# Editing a nanobody against an ArsR family regulator

The target is a bacterial ArsR family transcriptional regulator.

Target sequence: MKHLSEEILEEWAELLKALAHPIRLRILATLIEGRQCVKNLSELLKISQPNVSQHLGILRNKGIVGCKRDGSVVCYYIKDERALKIYEILSKEVTKWQETSSH

Starting nanobody, numbered sequentially along the chain: QVQLQESGGGLVQPGGSLRLSCAASGFTLRYSAMSWVRQAPGEGREWVSGISGLDGSTDYADSVKGRFTIARDNVKNTLYLLMDSLKSDDTAVYYCAKGYFSLDLRDLSNVDSWGQGTQVTVSS

The two are predicted to dock like this:
Amino acid sequence: MKHLSEEILEEWAELLKALAHPIRLRILATLIEGRQCVKNLSELLKISQPNVSQHLGILRNKGIVGCKRDGSVVCYYIKDERALKIYEILSKEVTKWQETSSH
Amino acid sequence: QVQLQESGGGLVQPGGSLRLSCAASGFTLRYSAMSWVRQAPGEGREWVSGISGLDGSTDYADSVKGRFTIARDNVKNTLYLLMDSLKSDDTAVYYCAKGYFSLDLRDLSNVDSWGQGTQVTVSS
Repeated sequence: MKHLSEEILEEWAELLKALAHPIRLRILATLIEGRQCVKNLSELLKISQPNVSQHLGILRNKGIVGCKRDGSVVCYYIKDERALKIYEILSKEVTKWQETSSH
Repeated sequence: QVQLQESGGGLVQPGGSLRLSCAASGFTLRYSAMSWVRQAPGEGREWVSGISGLDGSTDYADSVKGRFTIARDNVKNTLYLLMDSLKSDDTAVYYCAKGYFSLDLRDLSNVDSWGQGTQVTVSS
């Protein structure tokens, strides 16, 4: 195994902690599947605005999610490719199971 | 650190072909929105072509559609622009551009990182 500094391990742990919540995983999935900068997350997820804002705050503070203005509203997008890699790993297991079950 | 290094530019006759390369480091090209943008002398930057990080779908400016092809090699982490049927109007510095996964790079304010550019000159 290559040398792993404590700083690297702490960074990895912070990333994983930021993703470790069902609502934040739903936000991640929605942003990935949205194809563009995504608006109206509260409505899309059917979660209260204060609740979704709390979870977006966690993701933004860790640099996983970014935001920008689109007219009078804010839209969100994925910044950290490691979140995309983790999502791809997880979604491959679901897709694989669904394809097998169809037979 | 994100780095984009273009190569493959040069002088070519009208009707000629070139292949531009953009070697990427510091990020995984597959998970990014990527595009080529050109700047002719005395003009602003013009988006030429883009490729999606999600599904690899491609799009082109009308001025190059049917003549240019964008492609990526995820193993080499390299973006390409294959330019055929070159015209004098294609003379420009060509830049490789990177943005976050889902952003539309036709809006150049969405570009996160730029390469240094490579000169393409089409002259008879």

Every structure and outcome here reflects a computed view of the interface, and none comes from a laboratory measurement.

1. Q: What does Y100F, in the binder's CDR3 loop, do to binding? A: It is predicted to be harmless, with no real gain, so the starting design remains the incumbent, the best so far. Binder Tyr100 rests against target Tyr77 and Lys79, and phenylalanine keeps both contacts. The edit removes only a hydroxyl group, which appears to contribute little here.

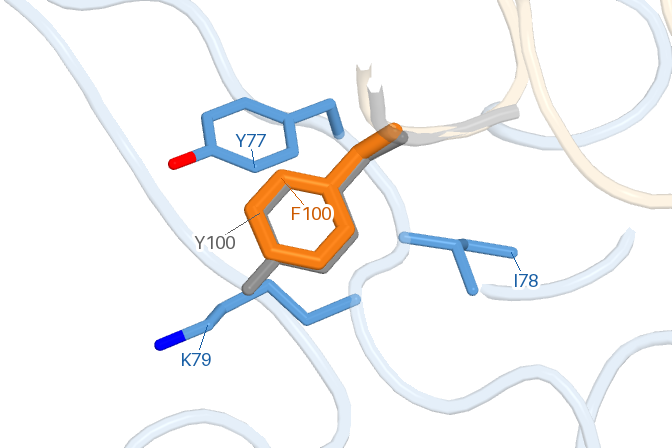
Y100F is shown with target Tyr77, Ile78 and Lys79, with the old side chain in gray, the new one in orange and the target's residues in blue. Only one of the repeated predictions is pictured each time, with dashes for its possible hydrogen bonds; the text goes by what most predictions agree on, which may be fewer bonds.

2. Q: How does F27Y, which adds a hydroxyl in CDR1, fare? A: This design is predicted to bind far more weakly and is set aside. Binder Phe27 only grazes target Glu81, yet with tyrosine the nanobody cannot be placed reliably on the target. So faint a contact does not explain the loss.

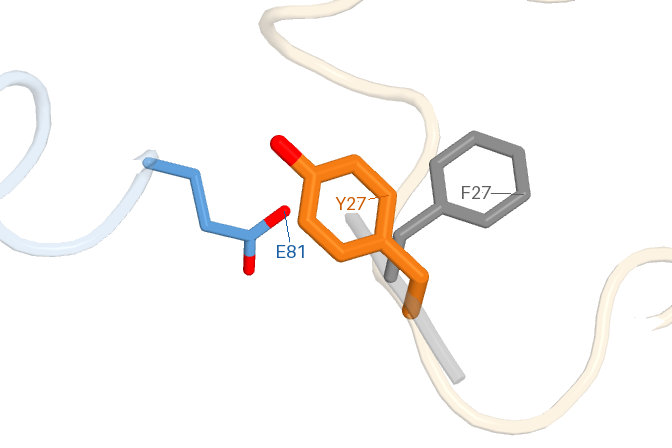
F27Y is overlaid on the incumbent's pose beside target Glu81.

3. Q: What happens when F27R in CDR1 joins Y100G and L103F in CDR3? A: The combination is predicted to be very damaging, and the incumbent stays. Glycine removes the ring that lies against target Tyr77 and Lys79, phenylalanine enlarges a side chain that meets target Cys37 and Tyr77, and arginine replaces the ring near target Glu81. No dependable binding arrangement emerges, and any of these edits could be responsible.

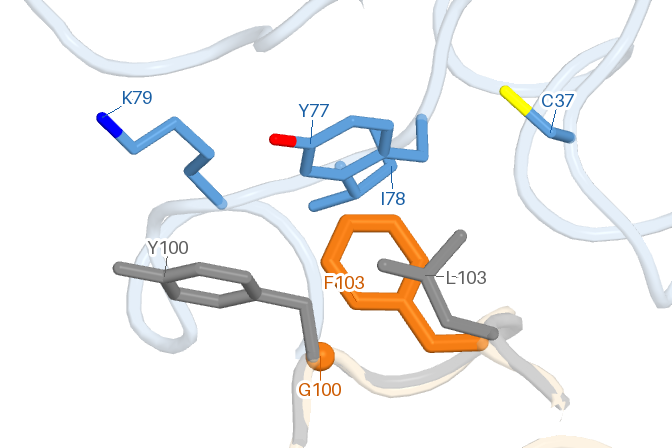
L103F and Y100G are overlaid on the incumbent's pose with target Cys37, Tyr77, Ile78 and Lys79.

4. Q: What about L54I and S57A in CDR2, together with S102W in CDR3? A: They are predicted to weaken binding greatly and are dropped. In the incumbent, binder Leu54 and Ser102 both lean on target Arg35, while Ser57 has no lasting partner. The new design's position on the target is uncertain. Tryptophan may be too large for the space serine occupies, though this design does not isolate it.

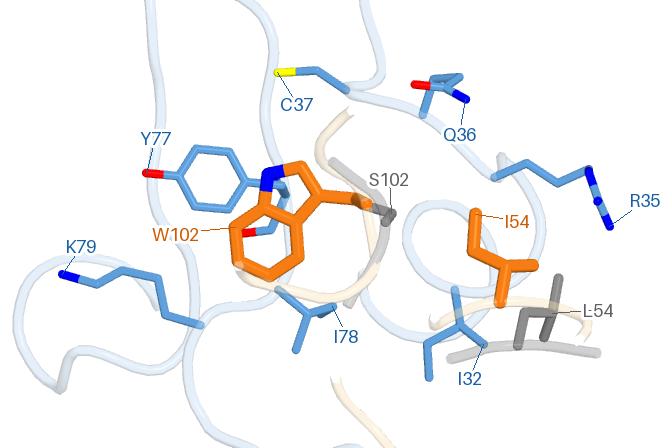
S102W and L54I are overlaid on the incumbent's pose among target residues including Ile32, Arg35, Gln36 and Tyr77.

5. Q: How does the binder respond to R30G and Y31F in CDR1, plus N110L in CDR3? A: It is predicted to bind much worse, so none is kept. Each edit removes a polar group in use: binder Arg30 forms a salt bridge with target Glu88, Tyr31 hydrogen-bonds to that same glutamate, and Asn110 hydrogen-bonds to target Lys68. Losing them together may be why no convincing complex forms in the prediction.

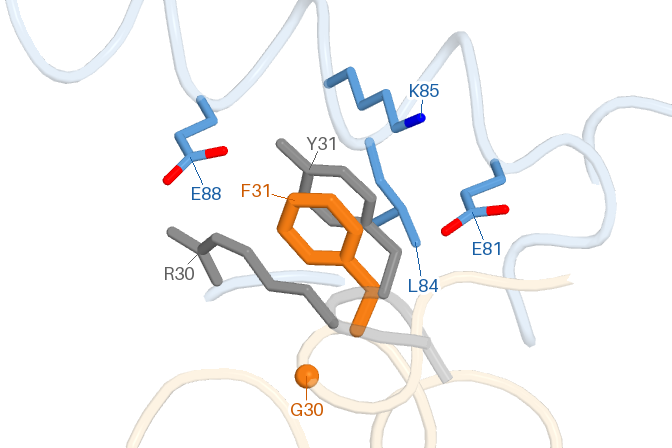
Y31F and R30G appear with target Glu81, Leu84, Lys85 and Glu88.

6. Q: What is the effect of T28E in CDR1? A: It is predicted to strengthen binding, and this design becomes the incumbent. Binder Thr28 hydrogen-bonds to Glu81 and Lys85 on a target helix, whereas glutamate forms a salt bridge with Lys85. That attraction seems to outweigh the nearby negative charge of Glu81. Elsewhere, binder Tyr31 loses its packing against target Glu88, as does binder Leu54 against target Arg35.

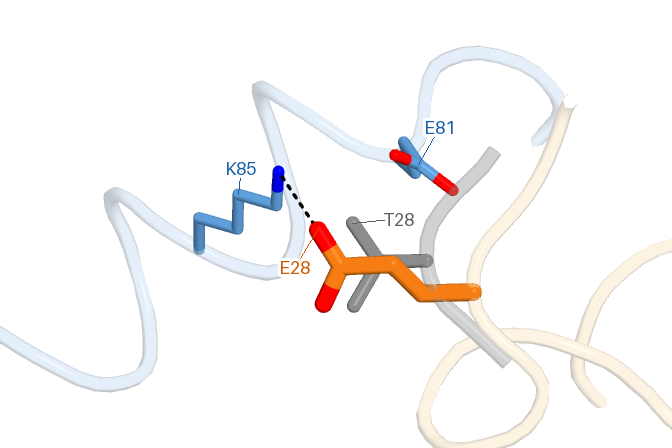
T28E is shown beside target Glu81 and Lys85.

7. Q: With Glu28 carried forward, what does Y31V in CDR1 do? A: It is predicted to be severely damaging and is discarded. Binder Tyr31 lies across target Glu81, Leu84 and Lys85 and hydrogen-bonds to Glu88. With valine, the binder finds no clear placement. A short, branched side chain probably cannot cover that stretch of helix, and it has no hydroxyl to offer.

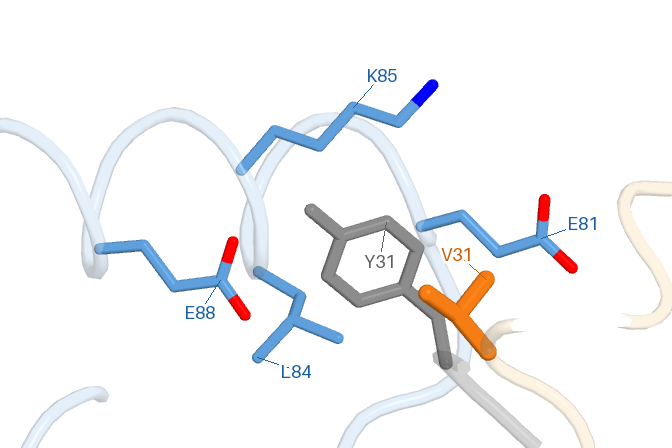
Y31V is shown with target Glu81, Leu84, Lys85 and Glu88.

8. Q: How does R30E, a charge reversal in CDR1, turn out? A: Far weaker binding is predicted, and the incumbent stands. Binder Arg30 pairs with target Glu88, and the edited binder has no trustworthy docked position. The likely reason is that a salt bridge gives way to repulsion between acidic side chains.

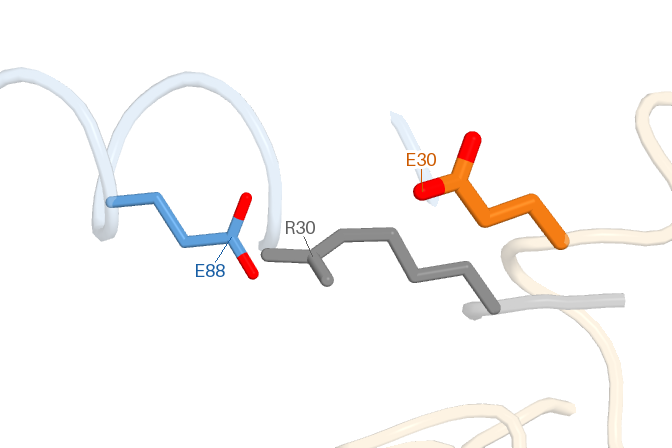
R30E appears next to target Glu88.

9. Q: What comes of D55T in CDR2? A: The edit is predicted to be tolerated, leaving binding about the same, and it is not adopted. Binder Asp55 makes a salt bridge with Arg35 in a target loop, while threonine makes no consistent contact. The bridge therefore seems to be worth little, as is often true of charge pairs exposed to water.

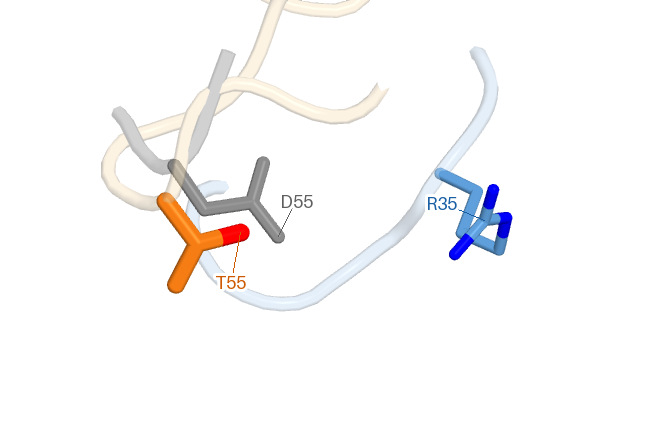
D55T is shown with target Arg35.

10. Q: What does S102G in CDR3 change? A: The design is predicted to bind more tightly and takes over as incumbent. Before the edit, binder Ser102 sits against target Gln36 and shares a backbone hydrogen bond with Cys37. Glycine only brushes target Gln36, Tyr76 and Tyr77, but its neighbor Phe101 gains a backbone-to-backbone hydrogen bond with target Ile78. Binder Glu28 also gains a backbone hydrogen bond to target Glu81. Glycine's small size and flexibility may let the loop settle against the target strand.

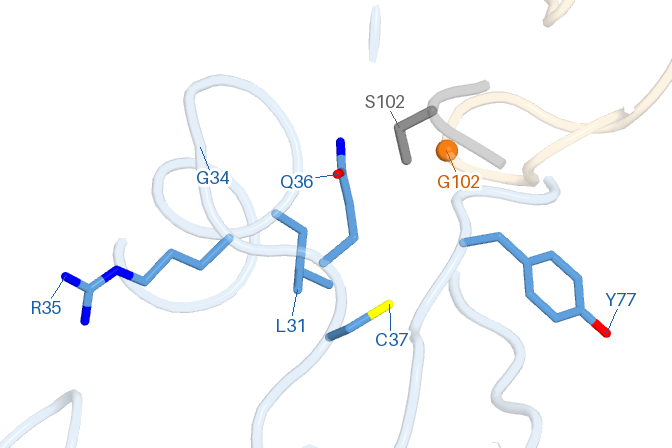
S102G is shown with target Leu31, Gly34, Arg35, Gln36, Cys37 and Tyr77.

11. Q: How does D55T behave now that Gly102 is in place? A: Here it is predicted to be harmful, so Asp55 stays. Neither aspartate nor threonine holds a contact with the target in this setting. Binder Glu28 loses its backbone hydrogen bond to target Glu81, which suggests a shift in fit, but nothing at the edited site accounts for the result.

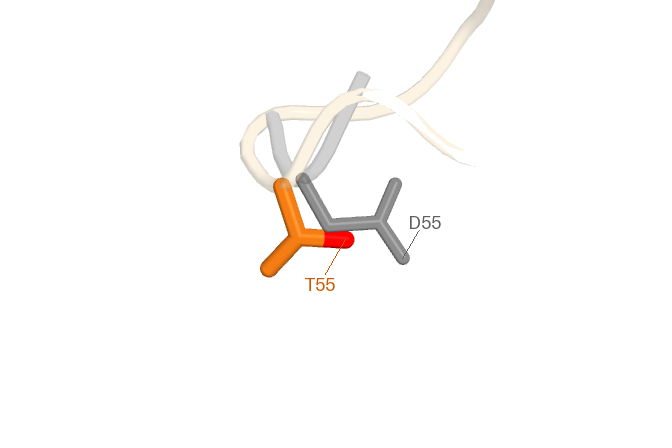
D55T is shown with no target residue near enough to draw.

12. Q: What does L105F in CDR3 do? A: The design is predicted to bind worse, and the incumbent is unchanged. Neither leucine nor phenylalanine engages the target steadily, so the contacts leave this result unexplained.

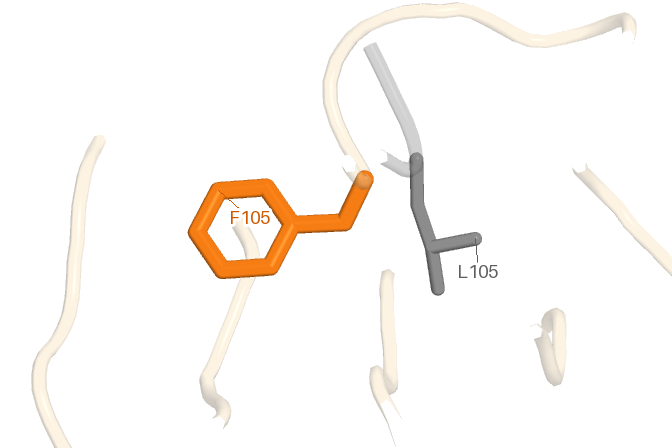
L105F is shown with no target residue within drawing range.

13. Q: And G102F, in the same loop? A: It is predicted to weaken binding sharply and is rejected. Binder Gly102 lightly touches target Gln36, Tyr76 and Tyr77, and with phenylalanine the complex is no longer well defined. Lack of room would fit everything seen at this position: glycine is favored over serine, while the designs with phenylalanine or tryptophan fare badly.

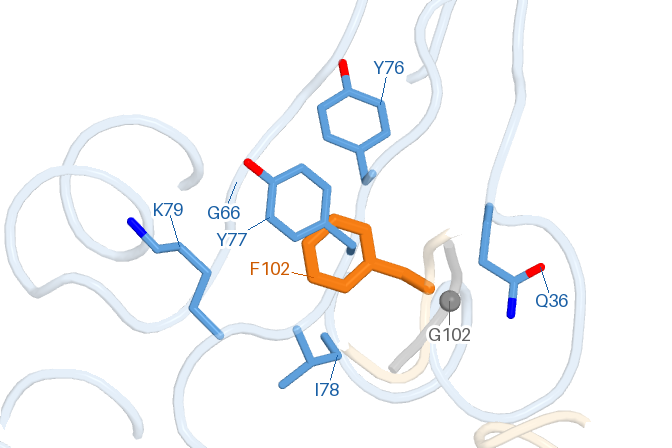
G102F is overlaid on the incumbent's pose among target residues including Gln36, Tyr76, Tyr77 and Ile78.

14. Q: What follows from R30K and Y31D in CDR1, with S109A in CDR3? A: The set is predicted to be highly damaging and is left behind. Binder Lys30 keeps the salt bridge to target Glu88 but sits near the positive Lys85. Binder Asp31 bridges to that lysine, yet it loses tyrosine's hydrogen bond and brings negative charge close to target Glu81 and Glu88. Ala109 gives up a faint contact with target Lys68. Binder Glu28 also loses its backbone bond to target Glu81, and Leu54 its packing against target Glu88. Y31D is a plausible culprit given design 7, but the edits are not separated.

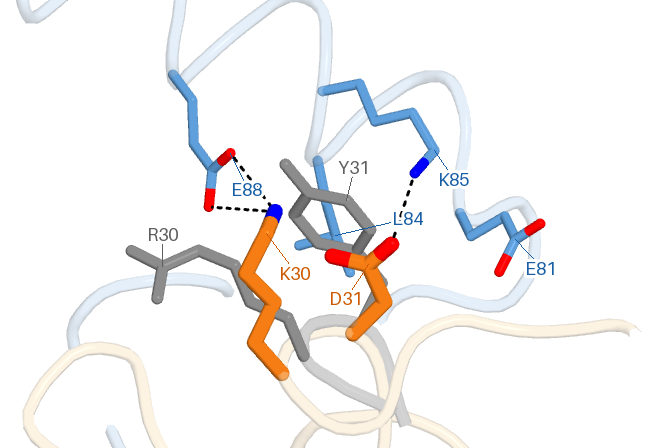
Y31D and R30K appear with target Glu81, Leu84, Lys85 and Glu88.

15. Q: What follows from S32Y in CDR1, D55T in CDR2 and L105F in CDR3? A: The set is predicted to be advantageous, and all three edits enter the incumbent. None of the old residues has a stable target contact. Now binder Tyr32 hydrogen-bonds to target Glu81, Thr55 nestles against target Glu33 with side-chain and backbone hydrogen bonds, and Phe105 lies against target Arg35, pairing backbones with it. Further backbone hydrogen bonds link binder Leu54, Thr58 and Gly102 to target Glu33, Arg35 and Leu31, respectively. In exchange, binder Glu28 loses its bonds to target Glu81 and Lys85, and Tyr100 leaves target Lys79. Since D55T and L105F are each predicted to be harmful alone on the same incumbent, the edits may cooperate to reseat the binder, though S32Y is never tested by itself.

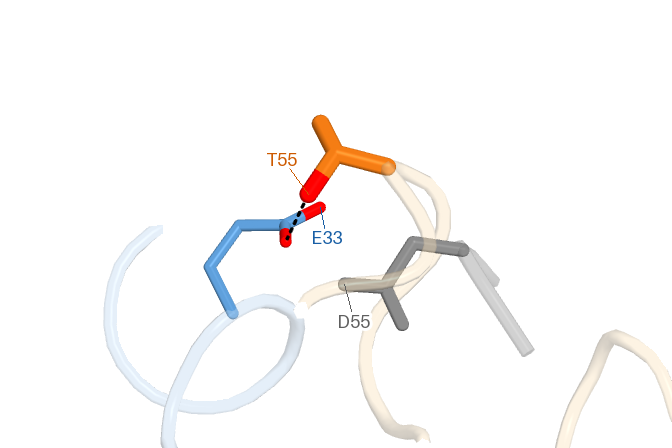
D55T is shown beside target Glu33.

16. Q: How does D104Y in CDR3 affect this incumbent? A: Much worse binding is predicted, so Asp104 is retained. The aspartate rests against target Gln36, and the tyrosine design cannot be positioned with any certainty. A large ring may crowd the target loop or alter the shape of CDR3.

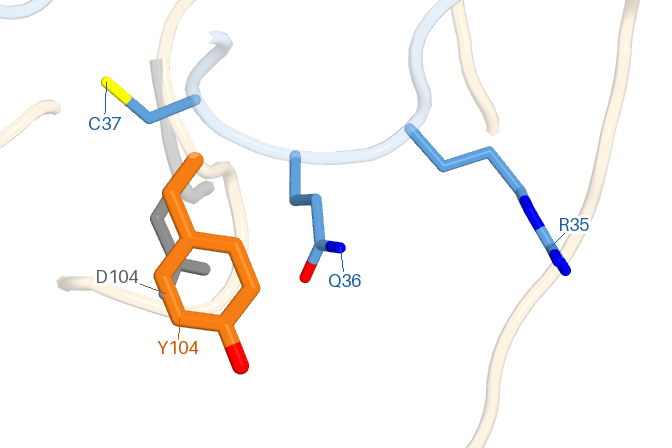
D104Y is overlaid on the incumbent's pose with target Arg35, Gln36 and Cys37.

17. Q: What is the result of G53W in CDR2? A: It is predicted to be very harmful and is not kept. Binder Gly53 just skims target Ile32 and Glu33, while tryptophan presses against Ile32 and Glu88. However, neighboring Leu54 loses its packing with target Ile32 and Tyr87 and its backbone hydrogen bond to Glu33. The new ring appears to win its contacts by displacing a more useful neighbor.

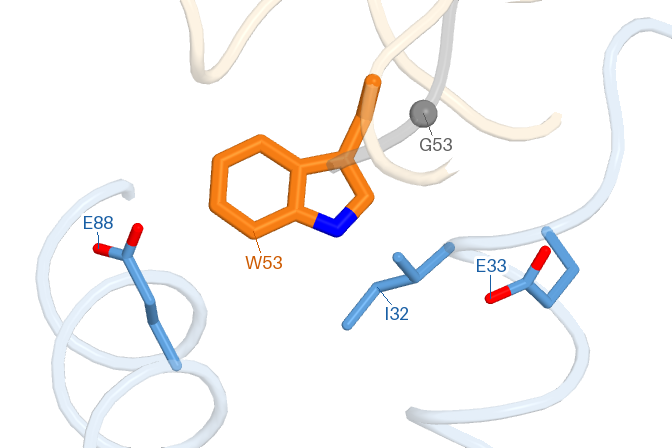
G53W is shown with target Ile32, Glu33 and Glu88.

18. Q: What does T55H in CDR2 do? A: The design is predicted to bind far more weakly, and Thr55 stays. Histidine still touches target Glu33 but trades threonine's hydrogen bonds there for bonds to the backbone of target Ile32 and Gly34. Binder Leu54 loses the same contacts as in design 17. Binder Glu28 regains its bonds to target Glu81 and Lys85, and Tyr100 returns to target Lys79, but these apparently cannot make up for the disturbed fit of CDR2.

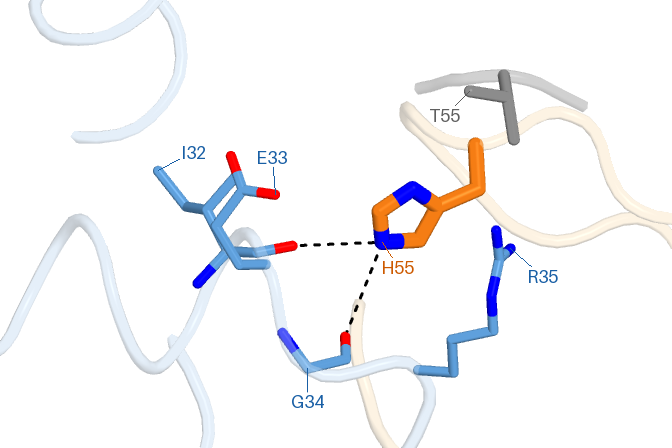
T55H is shown with target Ile32, Glu33, Gly34 and Arg35, with the earlier binder overlaid on the new pose.

The best design overall is design 15, which carries T28E, S32Y, D55T, S102G and L105F. It is predicted to bind far better than the starting nanobody, and its interface is modelled with confidence.

Final sequence: QVQLQESGGGLVQPGGSLRLSCAASGFELRYYAMSWVRQAPGEGREWVSGISGLTGSTDYADSVKGRFTIARDNVKNTLYLLMDSLKSDDTAVYYCAKGYFGLDFRDLSNVDSWGQGTQVTVSS

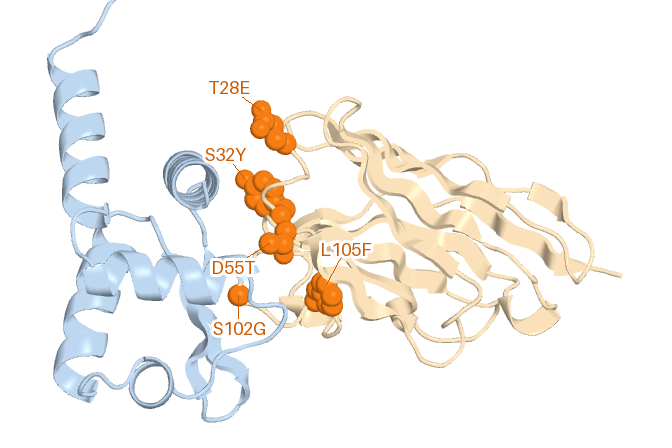
The whole final complex is shown with the target in pale blue, the binder in pale orange and the side chains that differ from the start as orange spheres.

Against the target helix running through Glu81 to Glu88, the predictions favor a positive side chain at binder position 30 and tyrosine at 31. Both engage target Glu88, and the ring also covers Glu81, Leu84 and Lys85. Binder Tyr32 adds a hydrogen bond to Glu81. Glutamate is favored over threonine at 28 when introduced, although its salt bridge is absent from the final complex.

Around target Ile32 to Arg35, the predictions favor a close approach rich in backbone hydrogen bonds. The binder achieves it with glycine at 53, a hydrophobic Leu54 against target Ile32 and Tyr87, a small polar Thr55 at target Glu33, and an aromatic Phe105 on target Arg35. Tyr32, Thr55 and Phe105 are supported only as a set.

Along the target's strands, the favored CDR3 has an aromatic ring at 100 and leucine at 103 against target Tyr77, Phe101 among target Ile32, Ile78 and Leu84, and glycine at 102. The polar Ser109 and Asn110 reach target Lys68.

The predictions argue against tyrosine at binder position 27, negative charge at 30, short side chains at 31, and bulky rings at 53, 55, 102 or 104.